# Side-chain swaps in a minibinder against a Bacteroidia DUF4843 protein

The target was a DUF4843 domain-containing protein from Bacteroidia: MKTSKYIFLFLLISVLCSCGKDEFKPYDQAFIHIMKDEISTTTVSSKANYVAEYKIFLSSKPLTEKLTVTYSISTGEGLQQGVDYELVNTSGELTFLPGIYDMPVRIRWKSHVLDPQKDNSLTIRIESNSLGLTMGLPGKNENQREFTITKIN

The starting design was a 64-residue minibinder: MKEIKKKALKFAEKYKKENPDVDIDIESLKKDLDNTPIFTDGDVKIIIFKLKDGSYLNAYLDED

A model of the two together, with the target as the first chain:
Amino acid sequence: MKTSKYIFLFLLISVLCSCGKDEFKPYDQAFIHIMKDEISTTTVSSKANYVAEYKIFLSSKPLTEKLTVTYSISTGEGLQQGVDYELVNTSGELTFLPGIYDMPVRIRWKSHVLDPQKDNSLTIRIESNSLGLTMGLPGKNENQREFTITKIN
Amino acid sequence: MKEIKKKALKFAEKYKKENPDVDIDIESLKKDLDNTPIFTDGDVKIIIFKLKDGSYLNAYLDED
């Protein structure tokens, strides 16, 4: 009699686990990610002379307190600050007030002919946040934790 | 046609039924289903639904 109860309960648990693998489930954790047109890379002309915006997104339910996000800028050897780009925000920090779900990283591109044999990329990386939220898409690879812009002639 | 996008619609319909206060626009999702982006990280697929209040509903599918 007791073994019959455990067998029935065990079968119910097994069925529930199996059904869950073939359908979407809610992902209850918030995450912070950076993308443009759903991907992690883009290009910009070496002739560019304008301020571009690259958005960091907060994919979450409404927050009740502000979120502070820090990011870093790094480049390949082919790009030099003051020559190929300038940073508009020099603090590396963005604030998402409650109700805000994206904030821009602003880069001023400057016109300068490149050496195509060098690494002419600039990478924005999400480094930390004040609420311990996941950085990048959920998953092992942290896709969309970084965004890379390549300047091209 | 796309099986993964049919699964996403099924999730959204079920979620809205179980959570009637969540403002998912099912009719817009049906009309634009082929254009709904699905992100991948290894074996995990992620879909992000933008809600009318500007917030997001996230969902995942773990495929082998």

All structures and outcomes here were computed, and no experiment supports them.

The binder's third strand paired with the target backbone at Lys25, Tyr27 and Ser60. Its first helix, helped by the second and third strands, enclosed target Phe24. On its first strand, Phe39 lay against target Met35 and Leu137, while Asp41 reached the target loop around Asn141.

## 1. p.Lys14Arg

Binder Lys14, in the first helix, had no lasting target contact. Swapping it for arginine had a positive predicted effect, making this design the current lead. Arg14 formed a salt bridge with target Glu23. Since the charge was unchanged, arginine's longer reach and broader hydrogen-bonding group probably made the difference.

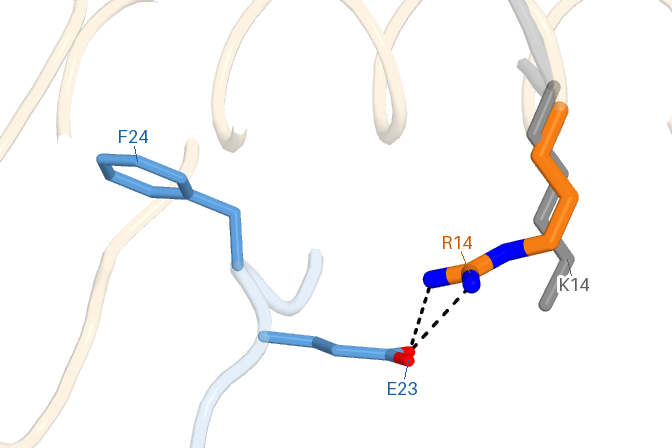
The p.Lys14Arg swap near target Glu23 and Phe24, with the old side chain gray, the new one orange and target residues blue. In every panel, a dashed line is a polar contact in that particular model; only those that persist from model to model count as bonds in the text.

## 2. p.Asp41Glu and p.Ile46Ser

Binder Asp41 hydrogen-bonded to target Asn141, Glu142 and Asn143, while second-strand Ile46 rested on target Phe31, Leu137 and Pro138. The predicted effect was strongly negative. No reliable pose emerged, so contacts could not explain it. A longer acid may have misfitted the loop, or serine may have left a hydrophobic patch uncovered.

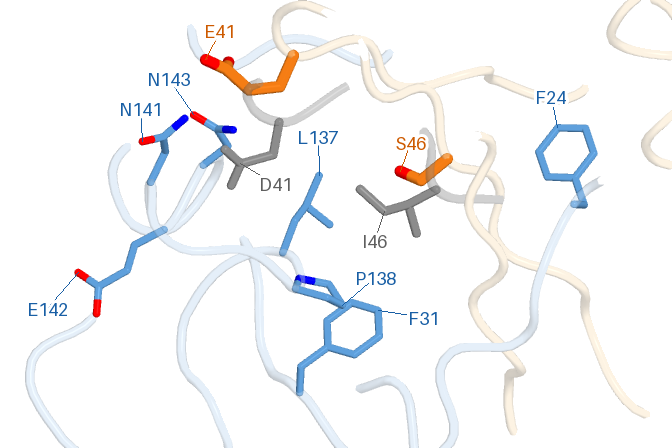
The p.Asp41Glu and p.Ile46Ser swaps with target Phe31, Pro138 and Asn141.

## 3. p.Lys10Glu and p.Leu51Tyr

On the binder, helical Lys10 grazed target Glu23, and second-strand Leu51 made no consistent contact. Together the swaps had a large negative predicted effect. Neither new residue engaged the target, leaving the cause unclear. Repulsion from target Glu23 or disturbed packing within the binder could have contributed.

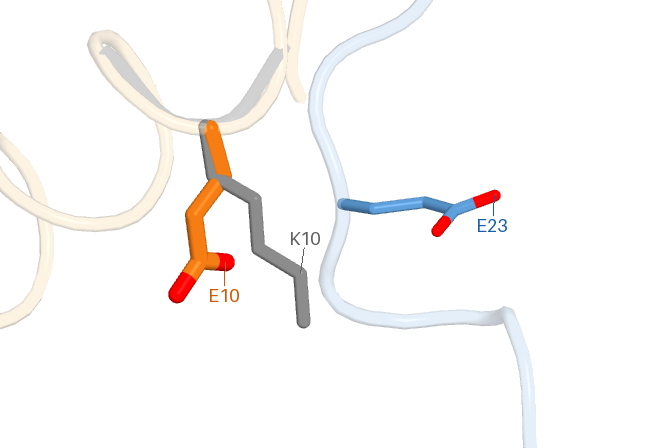
The p.Lys10Glu swap with target Glu23.

## 4. p.Pro37Lys and p.Lys45Glu

Pro37, in a binder loop, leaned on target Glu38, and second-strand Lys45 brushed target Phe24. This step's predicted effect was negative. Lys37 gained a salt bridge to target Glu38, but hydrogen bonds to the target backbone at Lys61 and Gln29 disappeared. The new charge pair apparently did not repay the losses.

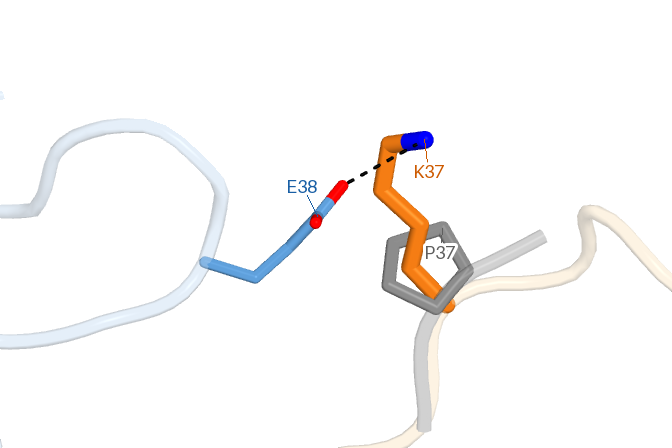
The p.Pro37Lys swap beside target Glu38.

## 5. p.Ile46Val and p.Leu57Gly

Binder Ile46 covered target Phe31, Leu137 and Pro138, whereas third-strand Leu57 scarcely reached target Lys61. The predicted effect proved sharply negative. Val46 no longer met target Leu137, and Gly57 had no stable contact. Glycine often destabilizes strands and may have loosened this one, though neither swap was tried alone.

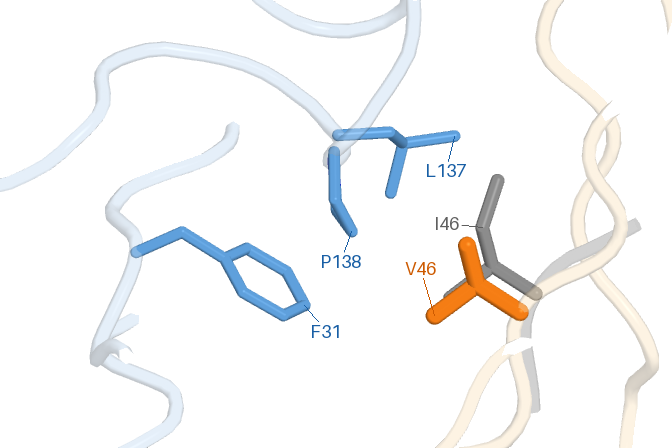
The p.Ile46Val swap with target Phe31, Leu137 and Pro138.

## 6. p.Leu61Ile

Late in the binder's third strand, Leu61 lay along target Asp22, Glu23 and Phe24. Isoleucine's predicted effect was neutral, and the current lead stood. It touched the same residues, suggesting that the site tolerated different branching.

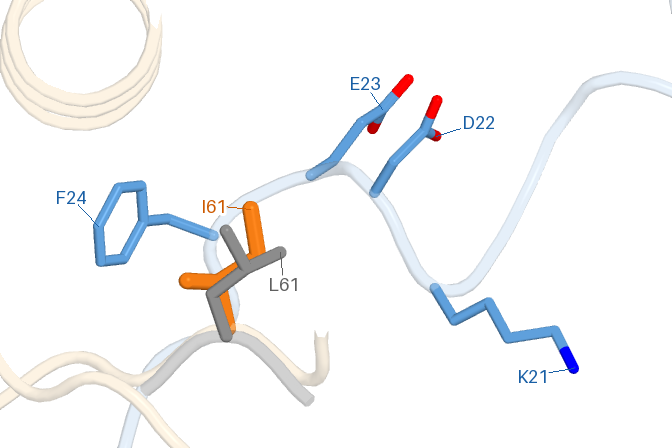
The p.Leu61Ile swap with target Asp22, Glu23 and Phe24.

## 7. p.Phe39Lys and p.Ala59Leu

Binder Phe39 spanned target Met35, Glu38, Leu137 and Gln144, and third-strand Ala59 sat against target Phe24. A strongly negative predicted effect followed. Lys39 formed a salt bridge with target Glu38 but gave up Met35 and Gln144, while Leu59 still touched target Phe24. Lost aromatic packing, crowding by leucine, or both may have been responsible.

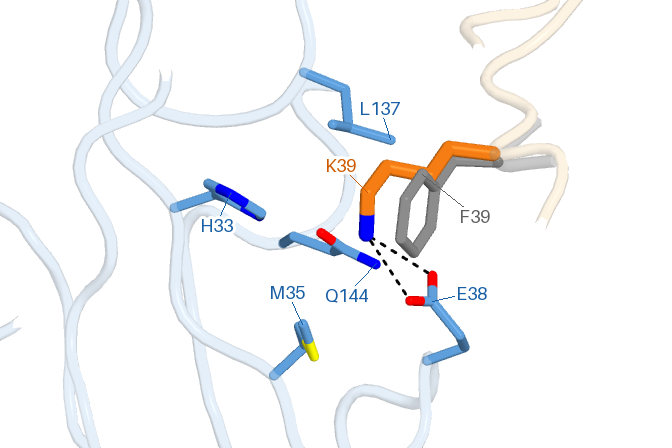
The p.Phe39Lys swap among target Met35, Glu38, Leu137 and Gln144.

## 8. p.Tyr15Pro and p.Gly54Ala

In the binder, helical Tyr15 rested on target Pro26, and third-strand Gly54 skimmed target Tyr101. The predicted effect was negative by a wide margin. Ala54 settled against target Tyr101, but Pro15 lost target Pro26. Proline removed an aromatic surface and may also have distorted the helix, although its share could not be isolated.

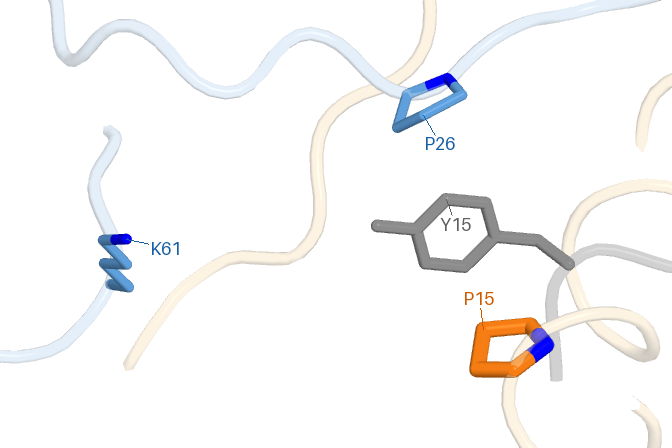
The p.Tyr15Pro swap with target Pro26 and Lys61.

## 9. p.Asn58Ser

Asn58, in the binder's third strand, paired with the backbone of target Tyr27, touched Phe31 and hydrogen-bonded to Gln29 and Ser59. The swap had a neutral predicted effect and was not kept. Ser58 preserved the pairing and the contact with target Phe31. An added hydrogen bond to the target's Tyr27 backbone perhaps offset those it lost.

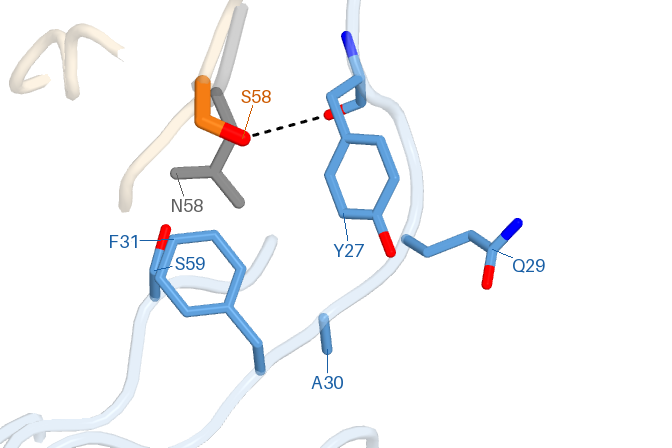
The p.Asn58Ser swap with target Tyr27, Gln29, Phe31 and Ser59.

## 10. p.Leu61Asn

This step put a polar group in place of binder Leu61, which contacted target Asp22, Glu23 and Phe24. The predicted effect was negligible, so leucine stayed. Asn61 still met target Phe24 and hydrogen-bonded to the target's Asp22 backbone, possibly compensating for reduced packing.

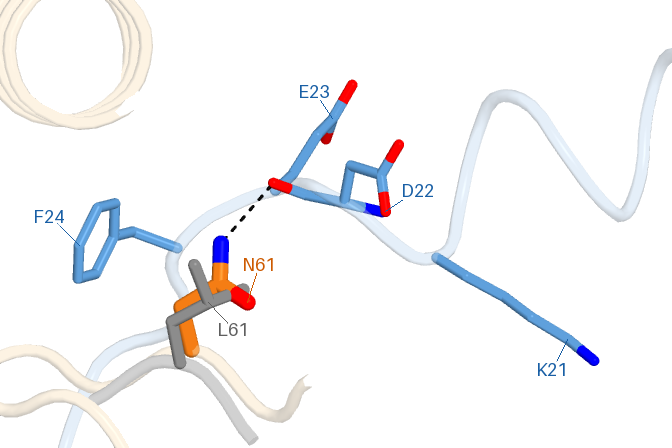
The p.Leu61Asn swap beside target Asp22, Glu23 and Phe24.

## 11. p.Tyr60Glu and p.Asp62Gln

On the binder's third strand, Tyr60 paired with target Lys25 and also lay against Pro26 and Tyr27. Binder Asp62 only grazed target Lys21. The predicted effect was positive, and both swaps entered the current lead.

Glu60 kept the backbone pairing and touched target Tyr27. Gln62 added backbone pairing with target Glu23 and leaned on target Lys25. Extending the paired strand plausibly helped, but neither swap could be credited separately.

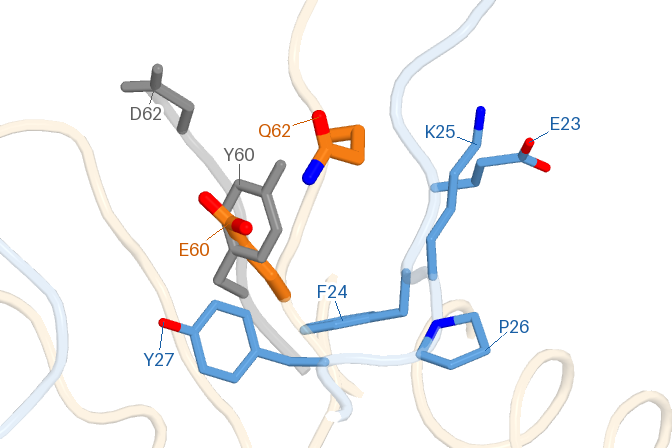
The p.Tyr60Glu and p.Asp62Gln swaps along target Glu23 through Tyr27.

## 12. p.Asn58Tyr

In the current lead, Asn58 sat against target Tyr27 and Phe31 and hydrogen-bonded to target Ser59. Tyrosine's predicted effect was strongly negative. It gained a hydrogen bond to target His33 but lost those to Ser59, and binder Ile48 parted from target Phe31. Given that serine was tolerated, the ring was probably too bulky.

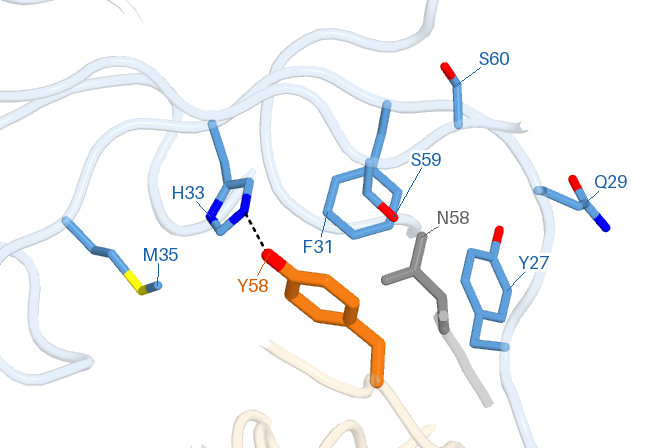
The p.Asn58Tyr swap with target Tyr27, Phe31, His33 and Ser59.

## 13. p.Lys2Ser and p.Ile38Val

Both positions lay in binder loops, where Lys2 had no regular target partner and Ile38 brushed target Phe24. The pair had a positive predicted effect and was carried forward. Neither new residue held a contact, and binder Asp41 lost its hydrogen bonds to target Glu142 and Asn143. The contacts did not explain the gain.

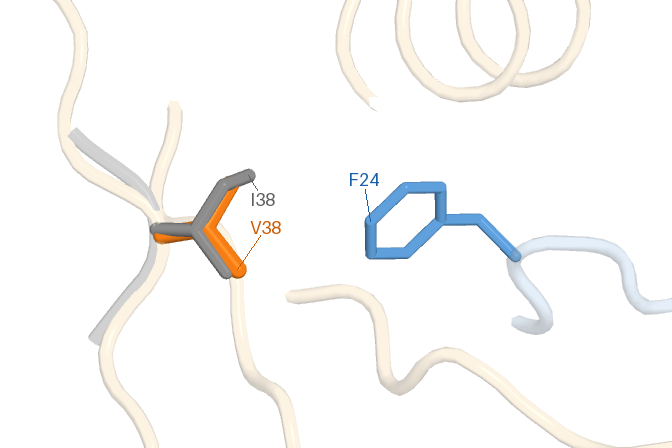
The p.Ile38Val swap with target Phe24.

## 14. p.Val44Ala and p.Leu61Val

Val44, on the binder's second strand, touched target Pro138, while binder Leu61 lined target Asp22 through Phe24. Shortening both had a large negative predicted effect. Ala44 hardly reached the target, Val61 retained only target Phe24, and binder Ile4 lost that ring. New salt bridges from the helix apparently could not make up for thinner packing at both sites.

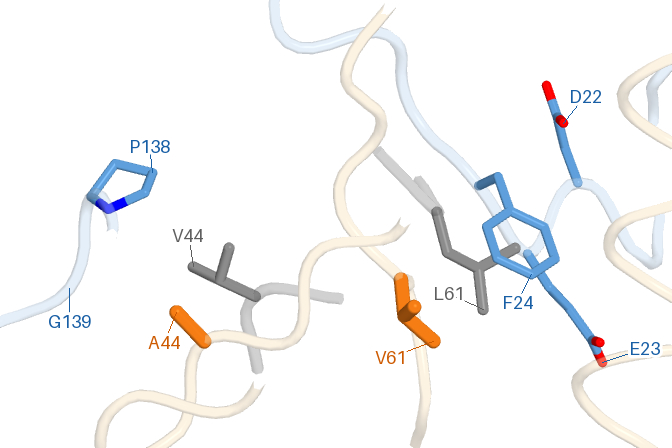
The p.Leu61Val and p.Val44Ala swaps with target Asp22, Phe24 and Pro138.

## 15. p.Asn58Val and p.Ala59Val

Binder Asn58 hydrogen-bonded to target Ser59, and binder Ala59 faced target Phe24. The predicted effect came out heavily negative. Backbone pairing with target Tyr27 survived, but the bonds to target Ser59 vanished, as did those from binder Arg14 to target Glu23 and Phe24. Adjacent branched side chains may have crowded the interface and shifted the helix.

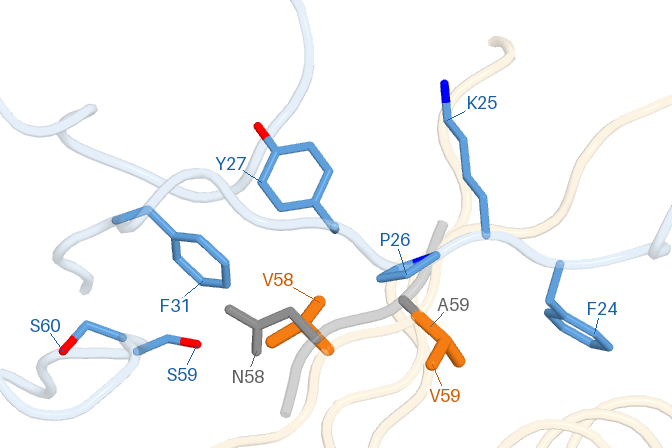
The p.Asn58Val and p.Ala59Val swaps with target Phe24, Tyr27, Phe31 and Ser59.

## 16. p.Tyr15Ile and p.Glu60Tyr

Binder Tyr15 covered target Pro26, and binder Glu60 paired with target Lys25. For this step, the predicted effect was strongly negative. Ile15 lost its contact, and Tyr60 left the pairing for target Gln29, Phe31 and Pro138, suggesting a shifted pose. Tyr60 had paired normally in the starting design, so the cause may have been the loss of Tyr15 or the altered surroundings.

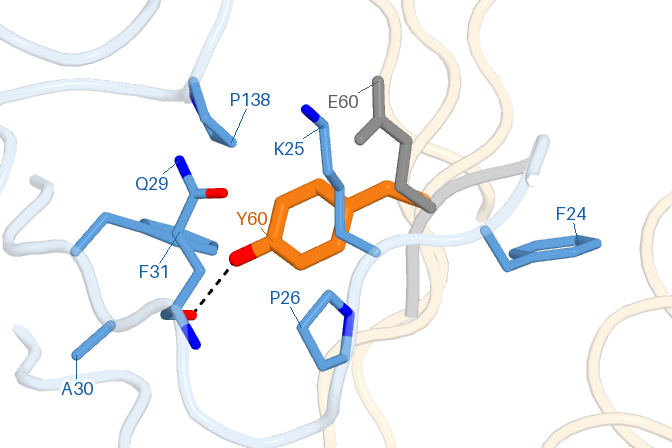
The p.Glu60Tyr swap with target Lys25, Gln29, Phe31 and Pro138.

## The final design

The best design came from step 13 and carried p.Lys2Ser, p.Lys14Arg, p.Ile38Val, p.Tyr60Glu and p.Asp62Gln. Relative to the start, their combined predicted effect was strongly positive, and the interface was modelled with confidence.

Its sequence was: MSEIKKKALKFAERYKKENPDVDIDIESLKKDLDNTPVFTDGDVKIIIFKLKDGSYLNAELQED

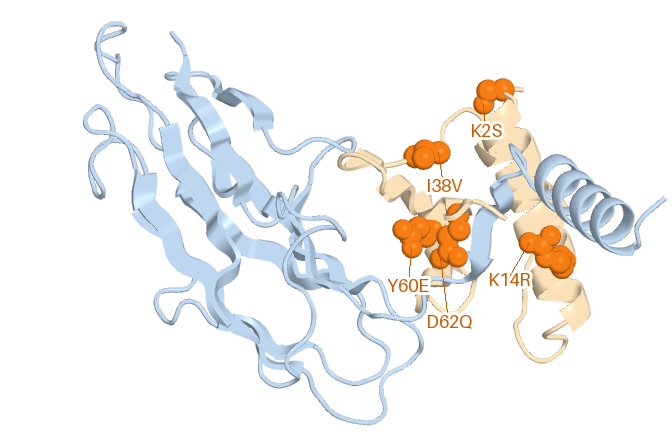
The final complex, with the target pale blue, the binder pale orange and side chains that differ from the start as orange spheres.

## What this target wants from a binder

The predictions favored a binder strand paired along target Glu23, Lys25 and Tyr27 through binder positions 62, 60 and 58. Gln62 and Glu60 did well together, and position 58 suited a small polar residue, asparagine or serine. Position 61 accepted leucine, isoleucine or asparagine, each reaching both target Asp22 and Phe24.

Favored designs enclosed target Phe24 with binder Ile4, Ala8, Phe11, Ile47 and Ala59, and placed arginine at position 14 to reach target Glu23, the only gain traced to a single swap. They also kept aromatics at binder positions 15 and 39, aspartate at 41, and branched hydrophobic residues at 44 and 46, though that evidence came from paired swaps.

The predictions argued against a bulky ring at binder position 58 and, less certainly, against enlarging Ala59, putting proline in the helix or replacing Leu57 with glycine. They also disfavored designs that gained salt bridges while giving up packing or backbone hydrogen bonds.